The target is a bacterial DUF3310 domain-containing protein.

Target sequence: MTEASERIDHPPHYTFGAIEVIDAIEAWDLGFRLGNVIKYVARAAHKGDRLADLRKARWYLDREIVRLERE

Starting antibody Fv: VH: QVQLQQSGPRLVRPSQTLSLTCAISGDSVSNRLALWSWIRQSPSRGLEWLGRTMPHPGVPNDYAVSVKSRITVNPDTSRNQFTLQLNSVTPEDTALYYCARSVFTKDSDGGYLDYWGQGTLVTVSS VL: QSALTQPASVSGSPGQSITISCTGTSSDIGGNDLVSWYQQHPDKAPKVLLYEVSKRPSGVSSRFSGSKSGNTASLTISGLQAEDQADYHCSSLDDDNLFVFGGGTKLTVL

Predicted starting complex, target first:
């Protein structure tokens, strides 16, 4: 049995150009669900599994829509 | 009230496939707001989340990196259950296996496991 | 080896308060507020005590409280009672929204 990874501060799939995804999420005051929509959209442009990331973004968008429909 | 009832063999030989079933009452495996997970527990590694199925068309399952090459989690809507298959097991896969649910609600973002099965101790030994 | 670090054991006397720490990174504990805590008595499944750092499910005593600062979350148990003797596990989501767990803390009530 070997050691496990202990630290990942800024995964590279969320730091692009001059704007980090976390900074956009905080600046726009997005919640967990909408924050994840933006995260997976941004990741889809820079990772090899684009379709999976877009489907994840859609999943979180659907969760927010369902929440609003019940208000 | 949601209840999760586990079943499956307690002894599996090395290199074989570990298969467990989690039957659901009080909810549906197809609940669009629910995520259905498998977790295991051993003295050396504590609780270890393994993977989940998301009952939404086209959304891929999520699996822990440590097992993702060997694991499959499948829903079964006709029996209202979901299963774990873990291929090519070794003695290090010996653990107490749990199934569990998380849900998105008005007050929750699905970030915790609210109902757990009773646990199934699986020993991998020749 | 766990993704989140908890002390292996803590102890306290009845009536006292104790705190259990859970330390991760900016990619889990520090990256979101989806920290949860589970109590596990011998031979039982874990049971959720807290979610989203400090929220209590219905039926969980207000003696259990939670907080987070930076990459460290804390569970505080006030008014310690004998039945609080159990294992305590923390959990968070990582950047891919996968669950990660601490190694667990055994609480002994003296």
């Amino acid at each position: 049995m070997t050691e496990a990874s202990e630290r990942i501060d800024h995964p590279p799939h969320y730091t692009f150009g001059a704007i980090e995804v976390i900074d956009a999420i905080e600046a726009w005051d997005l919640g967990f669900r909408l924050g994840n929509v933006i995260k997976y959209v941004a990741r889809a442009a820079h990772k090899g599994d684009r379709l999976a990331d877009l489907r994840k973004a859609r999943w979180y968008l659907d969760r927010e829509i369902v929440r609003l429909e019940r208000e | 009230q949601v209840q999760l009832q586990q079943s499956g063999p307690r002894l599996v030989r090395p290199s074989q496939t570990l298969s467990l079933t989690c039957a659901i009452s009080g909810d549906s495996v197809s609940n669009r707001l629910a995520l259905w997970s498998w977790i295991r527990q051993s003295p050396s590694r504590g609780l270890e989340w393994l993977g989940r199925t998301m009952p939404h068309p086209g959304v891929p399952n999520d699996y822990a990196v440590s097992v993702k090459s060997r694991i499959t989690v499948n829903p079964d809507t006709s029996r209202n259950q979901f299963t774990l298959q873990l291929n090519s097991v070794t003695p290090e896969d010996t653990a107490l296996y749990y199934c569990a649910r998380s849900v998105f609600t008005k007050d929750s973002d699905g970030g915790y496991l609210d109902y757990w099965g009773q646990g199934t101790l699986v020993t991998v030994s020749s | 080896q766990s993704a989140l670090t908890q002390p292996a054991s803590v102890s306290g006397s009845p009536g006292q308060s104790i705190t259990i720490s859970c330390t991760g990174t900016s990619s889990d504990i520090g990256g979101n507020d989806l920290v949860s805590w589970y109590q596990q008595h011998p031979d039982k499944a874990p049971k959720v005590l807290l979610y989203e750092v400090s929220k209590r499910p219905s039926g969980v005593s207000s003696r259990f409280s939670g907080s987070k600062s930076g990459n460290t979350a804390s569970l505080t148990i006030s008014g310690l009672q004998a039945e609080d003797q159990a294992d305590y596990h923390c959990s968070s989501l990582d950047d891919d929204n996968l669950f990660v767990f601490g190694g667990g803390t055994k609480l002994t009530v003296l």

Every structure and change in binding described here is a computed prediction, not a measurement.

## Round 1

With each chain numbered sequentially, heavy-chain Val59 rests against target Lys56, and light-chain Asp96 forms a salt bridge with target Arg43. Say we introduce heavy-chain V59I and light-chain D96P: gain, loss, or no real change in predicted binding?

Result: Loss. The variant cannot be placed reliably on the target. Proline cannot keep the salt bridge, but either substitution could be responsible.

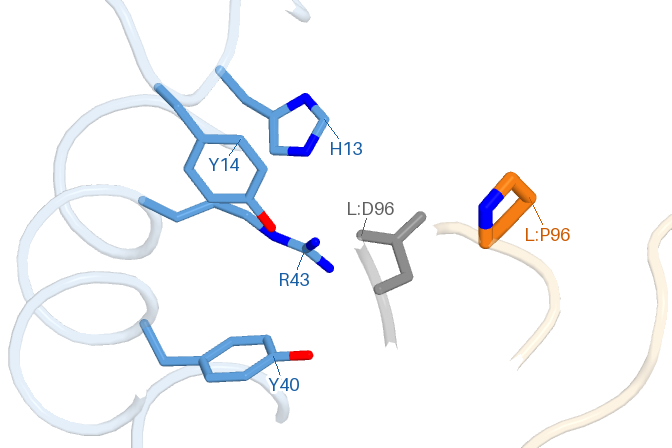
Light-chain D96P near target Tyr40 and Arg43, with the old side chain gray, the new one orange and target residues blue. The close-ups each come from a single predicted structure, whose polar contacts are dashed; a bond that most other predictions lack is treated as absent in the text.

## Round 2

Heavy-chain Ser108, in CDR-H3, has a backbone hydrogen bond with target Arg33. Would S108R be preferred over the incumbent?

Result: No, the incumbent is predicted to bind better. No dependable pose emerges; arginine may be too bulky here, or repelled by target Arg33.

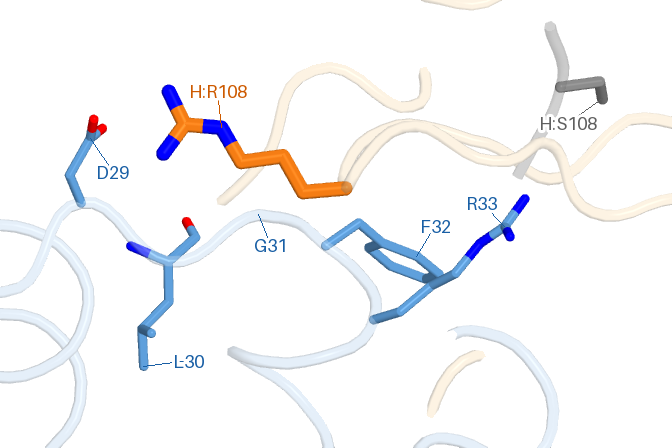
Heavy-chain S108R near target Phe32 and Arg33.

## Round 3

Heavy-chain S108W replaces the same serine beside target Arg33, while light-chain S27T changes a residue with no steady target contact. What verdict describes the predicted effect on binding?

Result: Decline. The pose is uncertain and the substitutions cannot be separated, though crowding at heavy-chain position 108 would fit both tryptophan and arginine.

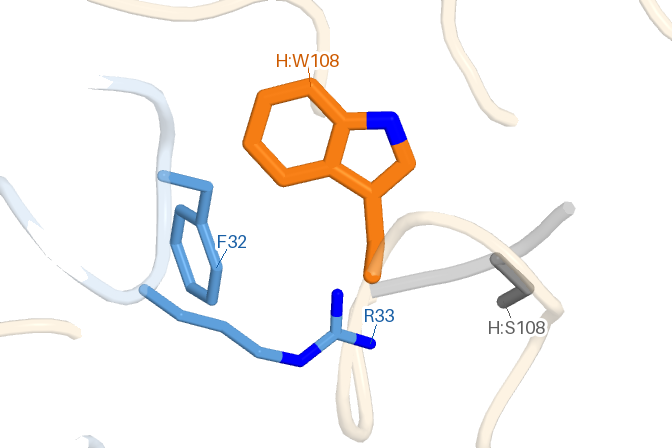
Heavy-chain S108W beside target Phe32 and Arg33.

## Round 4

Heavy-chain Phe104, in CDR-H3, lies against target Trp59 and Arg63. Would F104D be expected to bind more weakly than the incumbent, or more strongly?

Result: Probably neither, so the incumbent stays. Aspartate forms salt bridges with target Arg33 and Arg63, while other contacts come and go. Charge pairing may offset the lost aromatic packing.

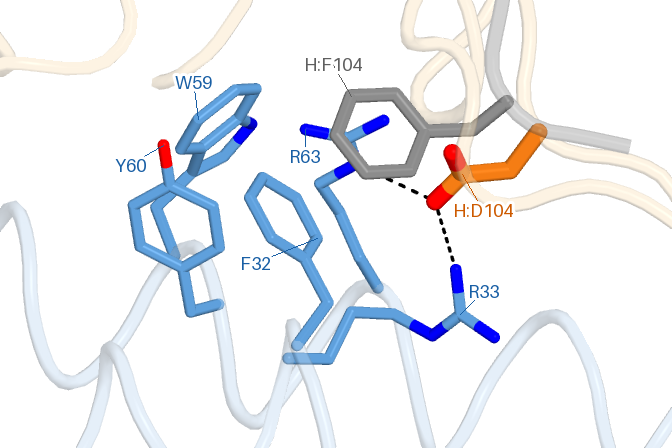
Heavy-chain F104D among target Arg33, Trp59 and Arg63.

## Round 5

Light-chain Asn97, in CDR-L3, hydrogen-bonds to target Asn36, Tyr40 and Tyr60. Which direction does predicted binding move with N97W?

Result: Downward, with no trustworthy pose. A large indole probably cannot reproduce the small amide's hydrogen bonds.

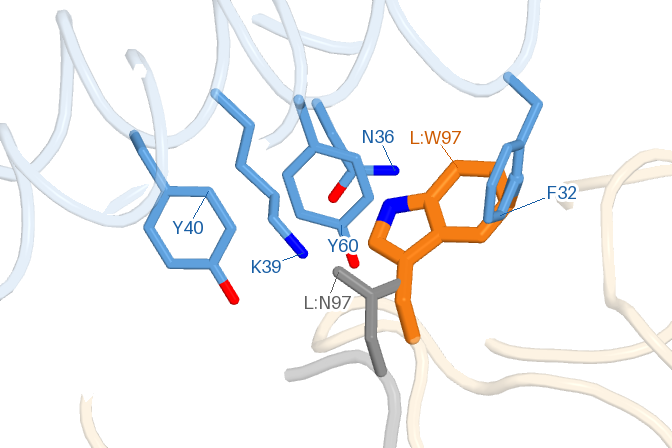
Light-chain N97W among target Asn36, Tyr40 and Tyr60.

## Round 6

Heavy-chain His56, in CDR-H2, leans on target Trp59. How should H56E rank against the incumbent in predicted binding?

Result: Above it, and H56E is carried forward. Glutamate keeps the contact with target Trp59 and adds a salt bridge to target Arg58, the likely source of the gain.

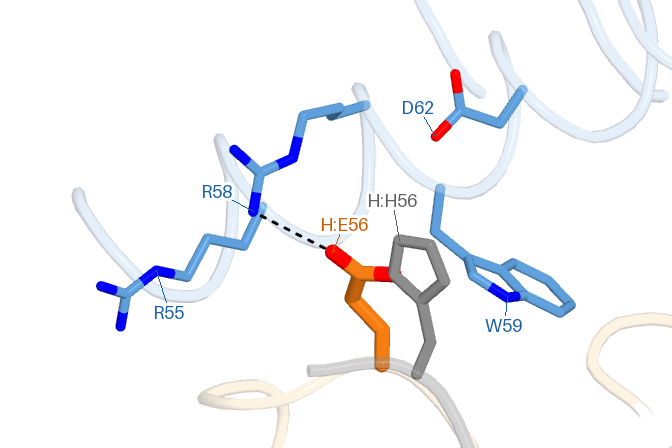
Heavy-chain H56E beside target Arg58 and Trp59.

## Round 7

In the incumbent, light-chain Asn97 touches target Phe32 as well as bonding to Asn36, Tyr40 and Tyr60. Say we introduce N97H: gain, loss, or no real change?

Result: A large predicted loss, with no reliable placement. Histidine is polar too, so the site seems to need asparagine's particular size and geometry.

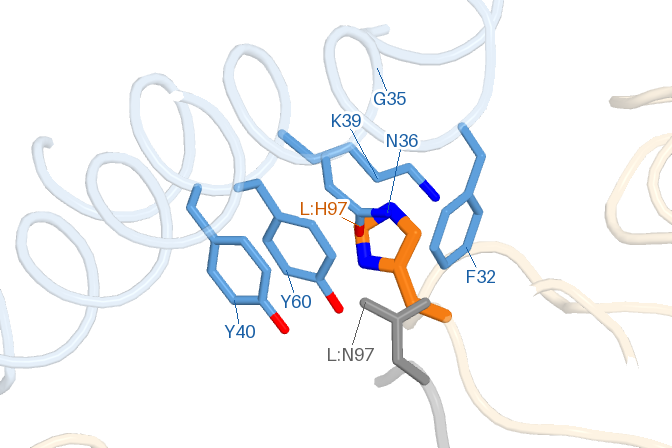
Light-chain N97H near target Phe32, Asn36, Tyr40 and Tyr60.

## Round 8

Heavy-chain Asp109, in CDR-H3, contacts target Phe32 and forms salt bridges with target Arg33 and Arg67. Would D109Q be preferred over the incumbent?

Result: No, the incumbent is predicted to bind far better. The variant's pose is unresolved. Glutamine is both neutral and longer, and its extra length may fit poorly here.

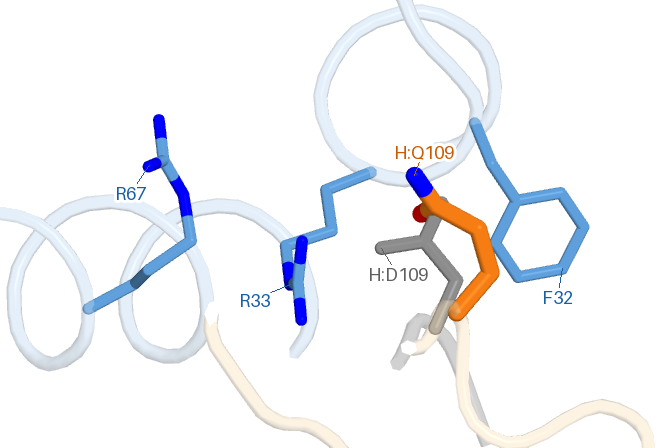
Heavy-chain D109Q beside target Phe32, Arg33 and Arg67.

## Round 9

Heavy-chain Glu56 engages target Arg58 and Trp59, while heavy-chain Leu113 makes no consistent target contact. What do E56H and L113F together do to predicted binding?

Result: Decline. Histidine still touches target Trp59, but the Arg58 bridge goes, as does heavy-chain Pro55's contact with that tryptophan. The new phenylalanine stays off the target, so undoing round 6 is the likelier cause.

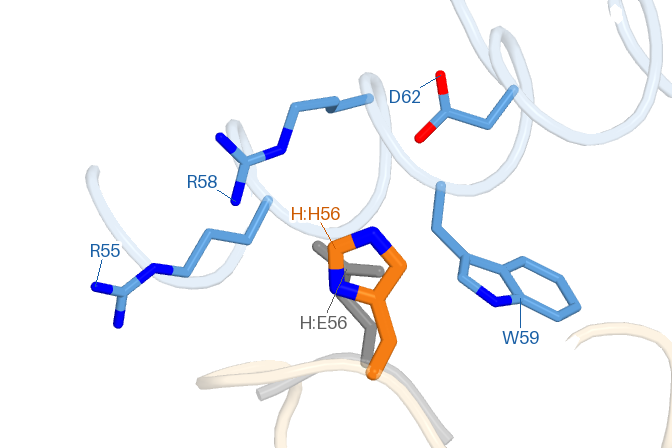
Heavy-chain E56H beside target Arg58 and Trp59.

## Round 10

Light-chain Asp96 pairs with target Arg43, and light-chain Asn97 bonds to target Asn36, Tyr40 and Tyr60. Would D96E with N97Y be expected to bind more weakly or more strongly?

Result: Far more weakly, most likely, and no convincing pose appears. Another ring replacing the asparagine is the natural suspect, though D96E may contribute.

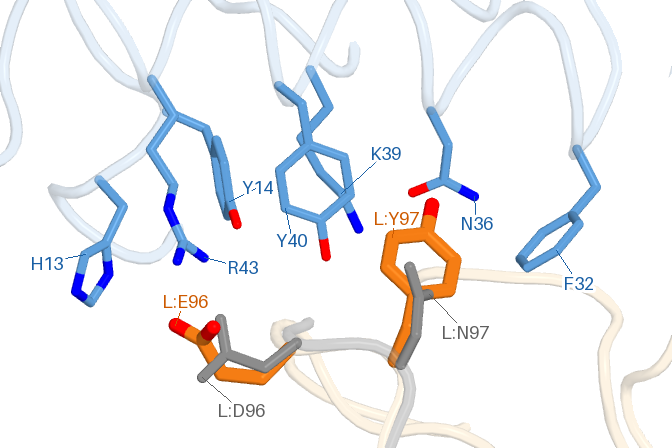
Light-chain D96E and N97Y near target Asn36, Tyr40 and Arg43.

## Round 11

Light-chain Gly31, in CDR-L1, just grazes target Ile22. Which direction does predicted binding move with G31A?

Result: Downward. Alanine makes the same marginal contact, so the local picture offers no explanation. Farther away, CDR-H3 gains contacts and loses another, and heavy-chain Glu56 loses its bridge to target Arg58.

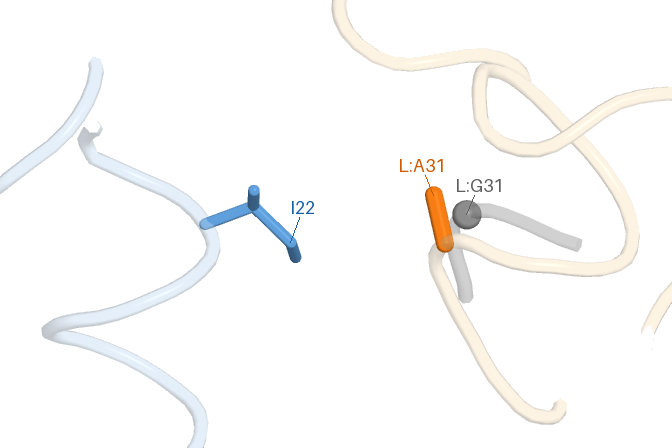
Light-chain G31A beside target Ile22.

## Round 12

Heavy-chain Met54, in CDR-H2, sits against target Trp59. How should M54L rank against the incumbent in predicted binding?

Result: Far below it, without a dependable pose. Flexible methionine may mould to the tryptophan in a way that branched leucine cannot.

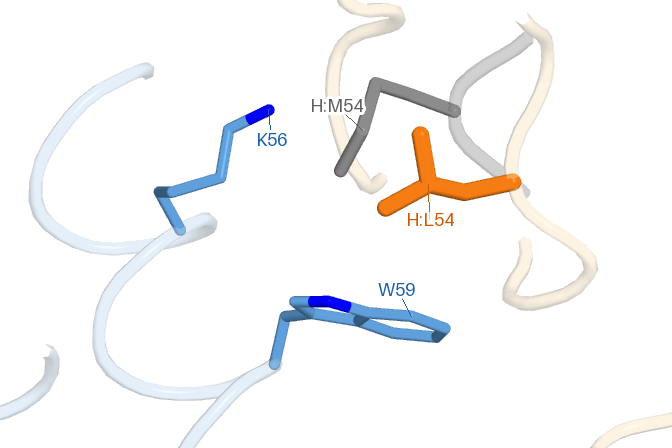
Heavy-chain M54L near target Lys56 and Trp59.

## Round 13

Heavy-chain Leu33, in CDR-H1, touches target Arg63 and Val66, while heavy-chain Val59 touches target Arg55 and Lys56. Say we introduce L33D and V59L: gain, loss, or no real change?

Result: A predicted gain, and both enter the incumbent. The aspartate forms salt bridges with target Arg63 and Arg70, and the new leucine additionally reaches target Trp59. Either could help; this round alone cannot say which.

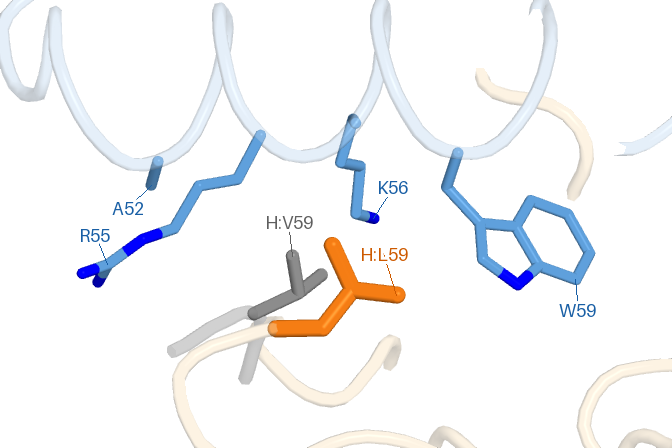
Heavy-chain V59L near target Arg55, Lys56 and Trp59.

## Round 14

Heavy-chain Leu59, in CDR-H2, now contacts target Arg55, Lys56 and Trp59. Would L59V be preferred over the incumbent?

Result: Yes, it is predicted to bind better and is kept. Valine gives up target Trp59, heavy-chain Met54 gains contact with target Lys56, and heavy-chain Glu56 no longer sits close to the like-charged target Asp62. The smaller residue may let the loop settle, although light-chain Asp96 loses its bridge to target Arg43. With valine restored, the advance over the round 6 design belongs to L33D.

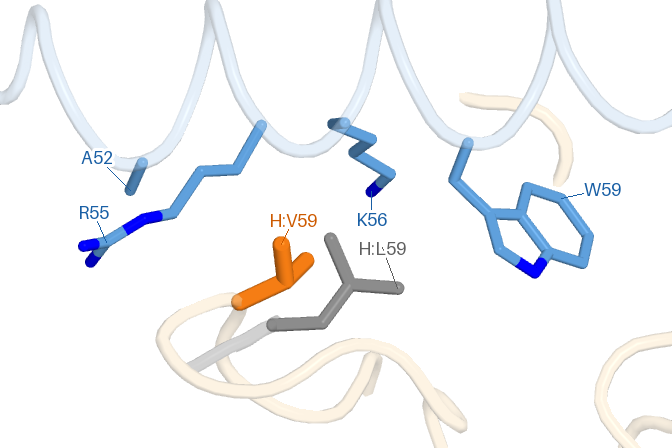
Heavy-chain L59V near target Arg55, Lys56 and Trp59.

## Round 15

Heavy-chain Asp33 pairs with target Arg63 and Arg70, and light-chain Leu93 rests on target Phe32. What verdict describes the predicted effect of heavy-chain D33N with light-chain L93H?

Result: Decline. Asparagine makes only a hydrogen bond to target Arg63, and histidine has no lasting target contact. Lost charge pairing, lost hydrophobic packing or both could account for it.

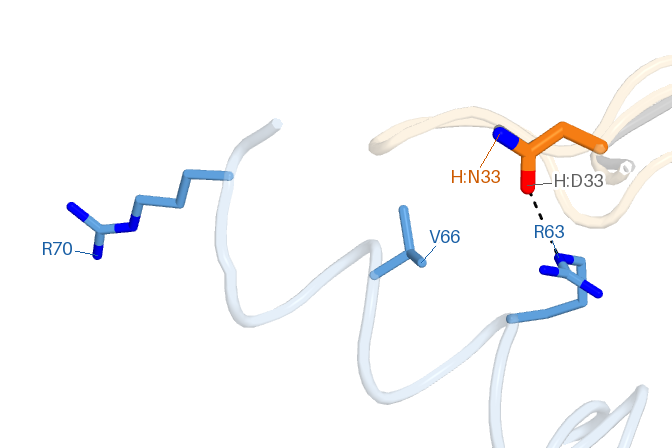
Heavy-chain D33N beside target Arg63, Val66 and Arg70.

## Round 16

Heavy-chain Asp109 still touches target Phe32 and bridges to Arg33 and Arg67. Would D109N be expected to bind more weakly or more strongly?

Result: Probably neither, and aspartate stays. Asparagine keeps the packing on target Phe32 and hydrogen-bonds to Arg33. Set beside D109Q, this suggests that length matters more than charge here.

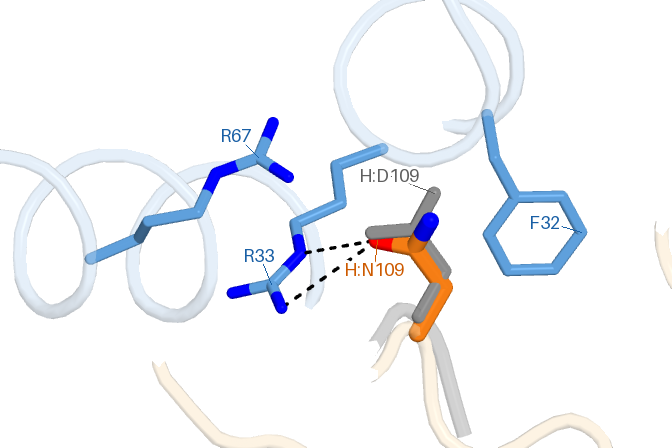
Heavy-chain D109N beside target Phe32, Arg33 and Arg67.

## Round 17

Heavy-chain Phe104 now nestles among target Phe32, Arg33, Trp59, Tyr60 and Arg63. Which direction does predicted binding move with F104V?

Result: Sharply downward. Valine only brushes the arginines. Despite new contacts elsewhere, heavy-chain Arg32 and Glu56 lose their bridges to target Asp62 and Arg58, respectively. Valine probably leaves the site underfilled, without the compensating charge that aspartate brings in round 4.

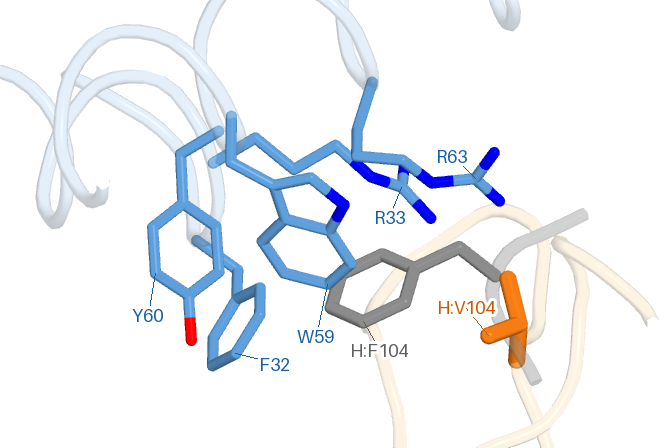
Heavy-chain F104V among target Phe32, Arg33, Trp59, Tyr60 and Arg63.

## What the target wants

The best design comes from round 14. It carries heavy-chain L33D and H56E and is predicted to bind far better than the start, with moderate confidence in the modelled interface.

Final sequence: VH: QVQLQQSGPRLVRPSQTLSLTCAISGDSVSNRDALWSWIRQSPSRGLEWLGRTMPEPGVPNDYAVSVKSRITVNPDTSRNQFTLQLNSVTPEDTALYYCARSVFTKDSDGGYLDYWGQGTLVTVSS VL: QSALTQPASVSGSPGQSITISCTGTSSDIGGNDLVSWYQQHPDKAPKVLLYEVSKRPSGVSSRFSGSKSGNTASLTISGLQAEDQADYHCSSLDDDNLFVFGGGTKLTVL

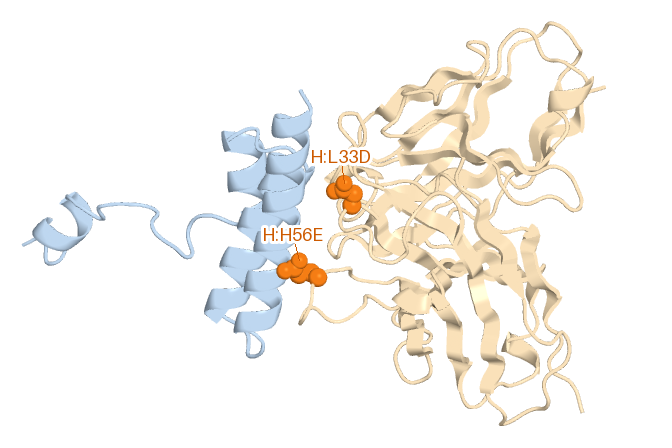
The final complex, with the target pale blue, the binder pale orange and heavy-chain L33D and H56E as orange spheres.

The predictions favor acidic side chains facing the target's helical arginines: heavy-chain Asp33 for target Arg63 and Arg70, and heavy-chain Glu56 for target Arg58. They also favor close packing around target Trp59 and Phe32, with flexible methionine at heavy-chain position 54 and phenylalanine at 104, where aspartate ranks level in the starting design. Compact valine suits heavy-chain position 59.

Small polar residues complete the interface: light-chain Asn97 for its hydrogen bonds, heavy-chain Ser108 beside target Arg33, and aspartate or asparagine at heavy-chain position 109. Light-chain Gly31 is preferred to alanine.

The predictions argue against rings at light-chain position 97 and, in the heavy chain, against bulk at 108, glutamine at 109, valine at 104 and leucine at 54. Even a conservative substitution can be costly where shape appears to matter.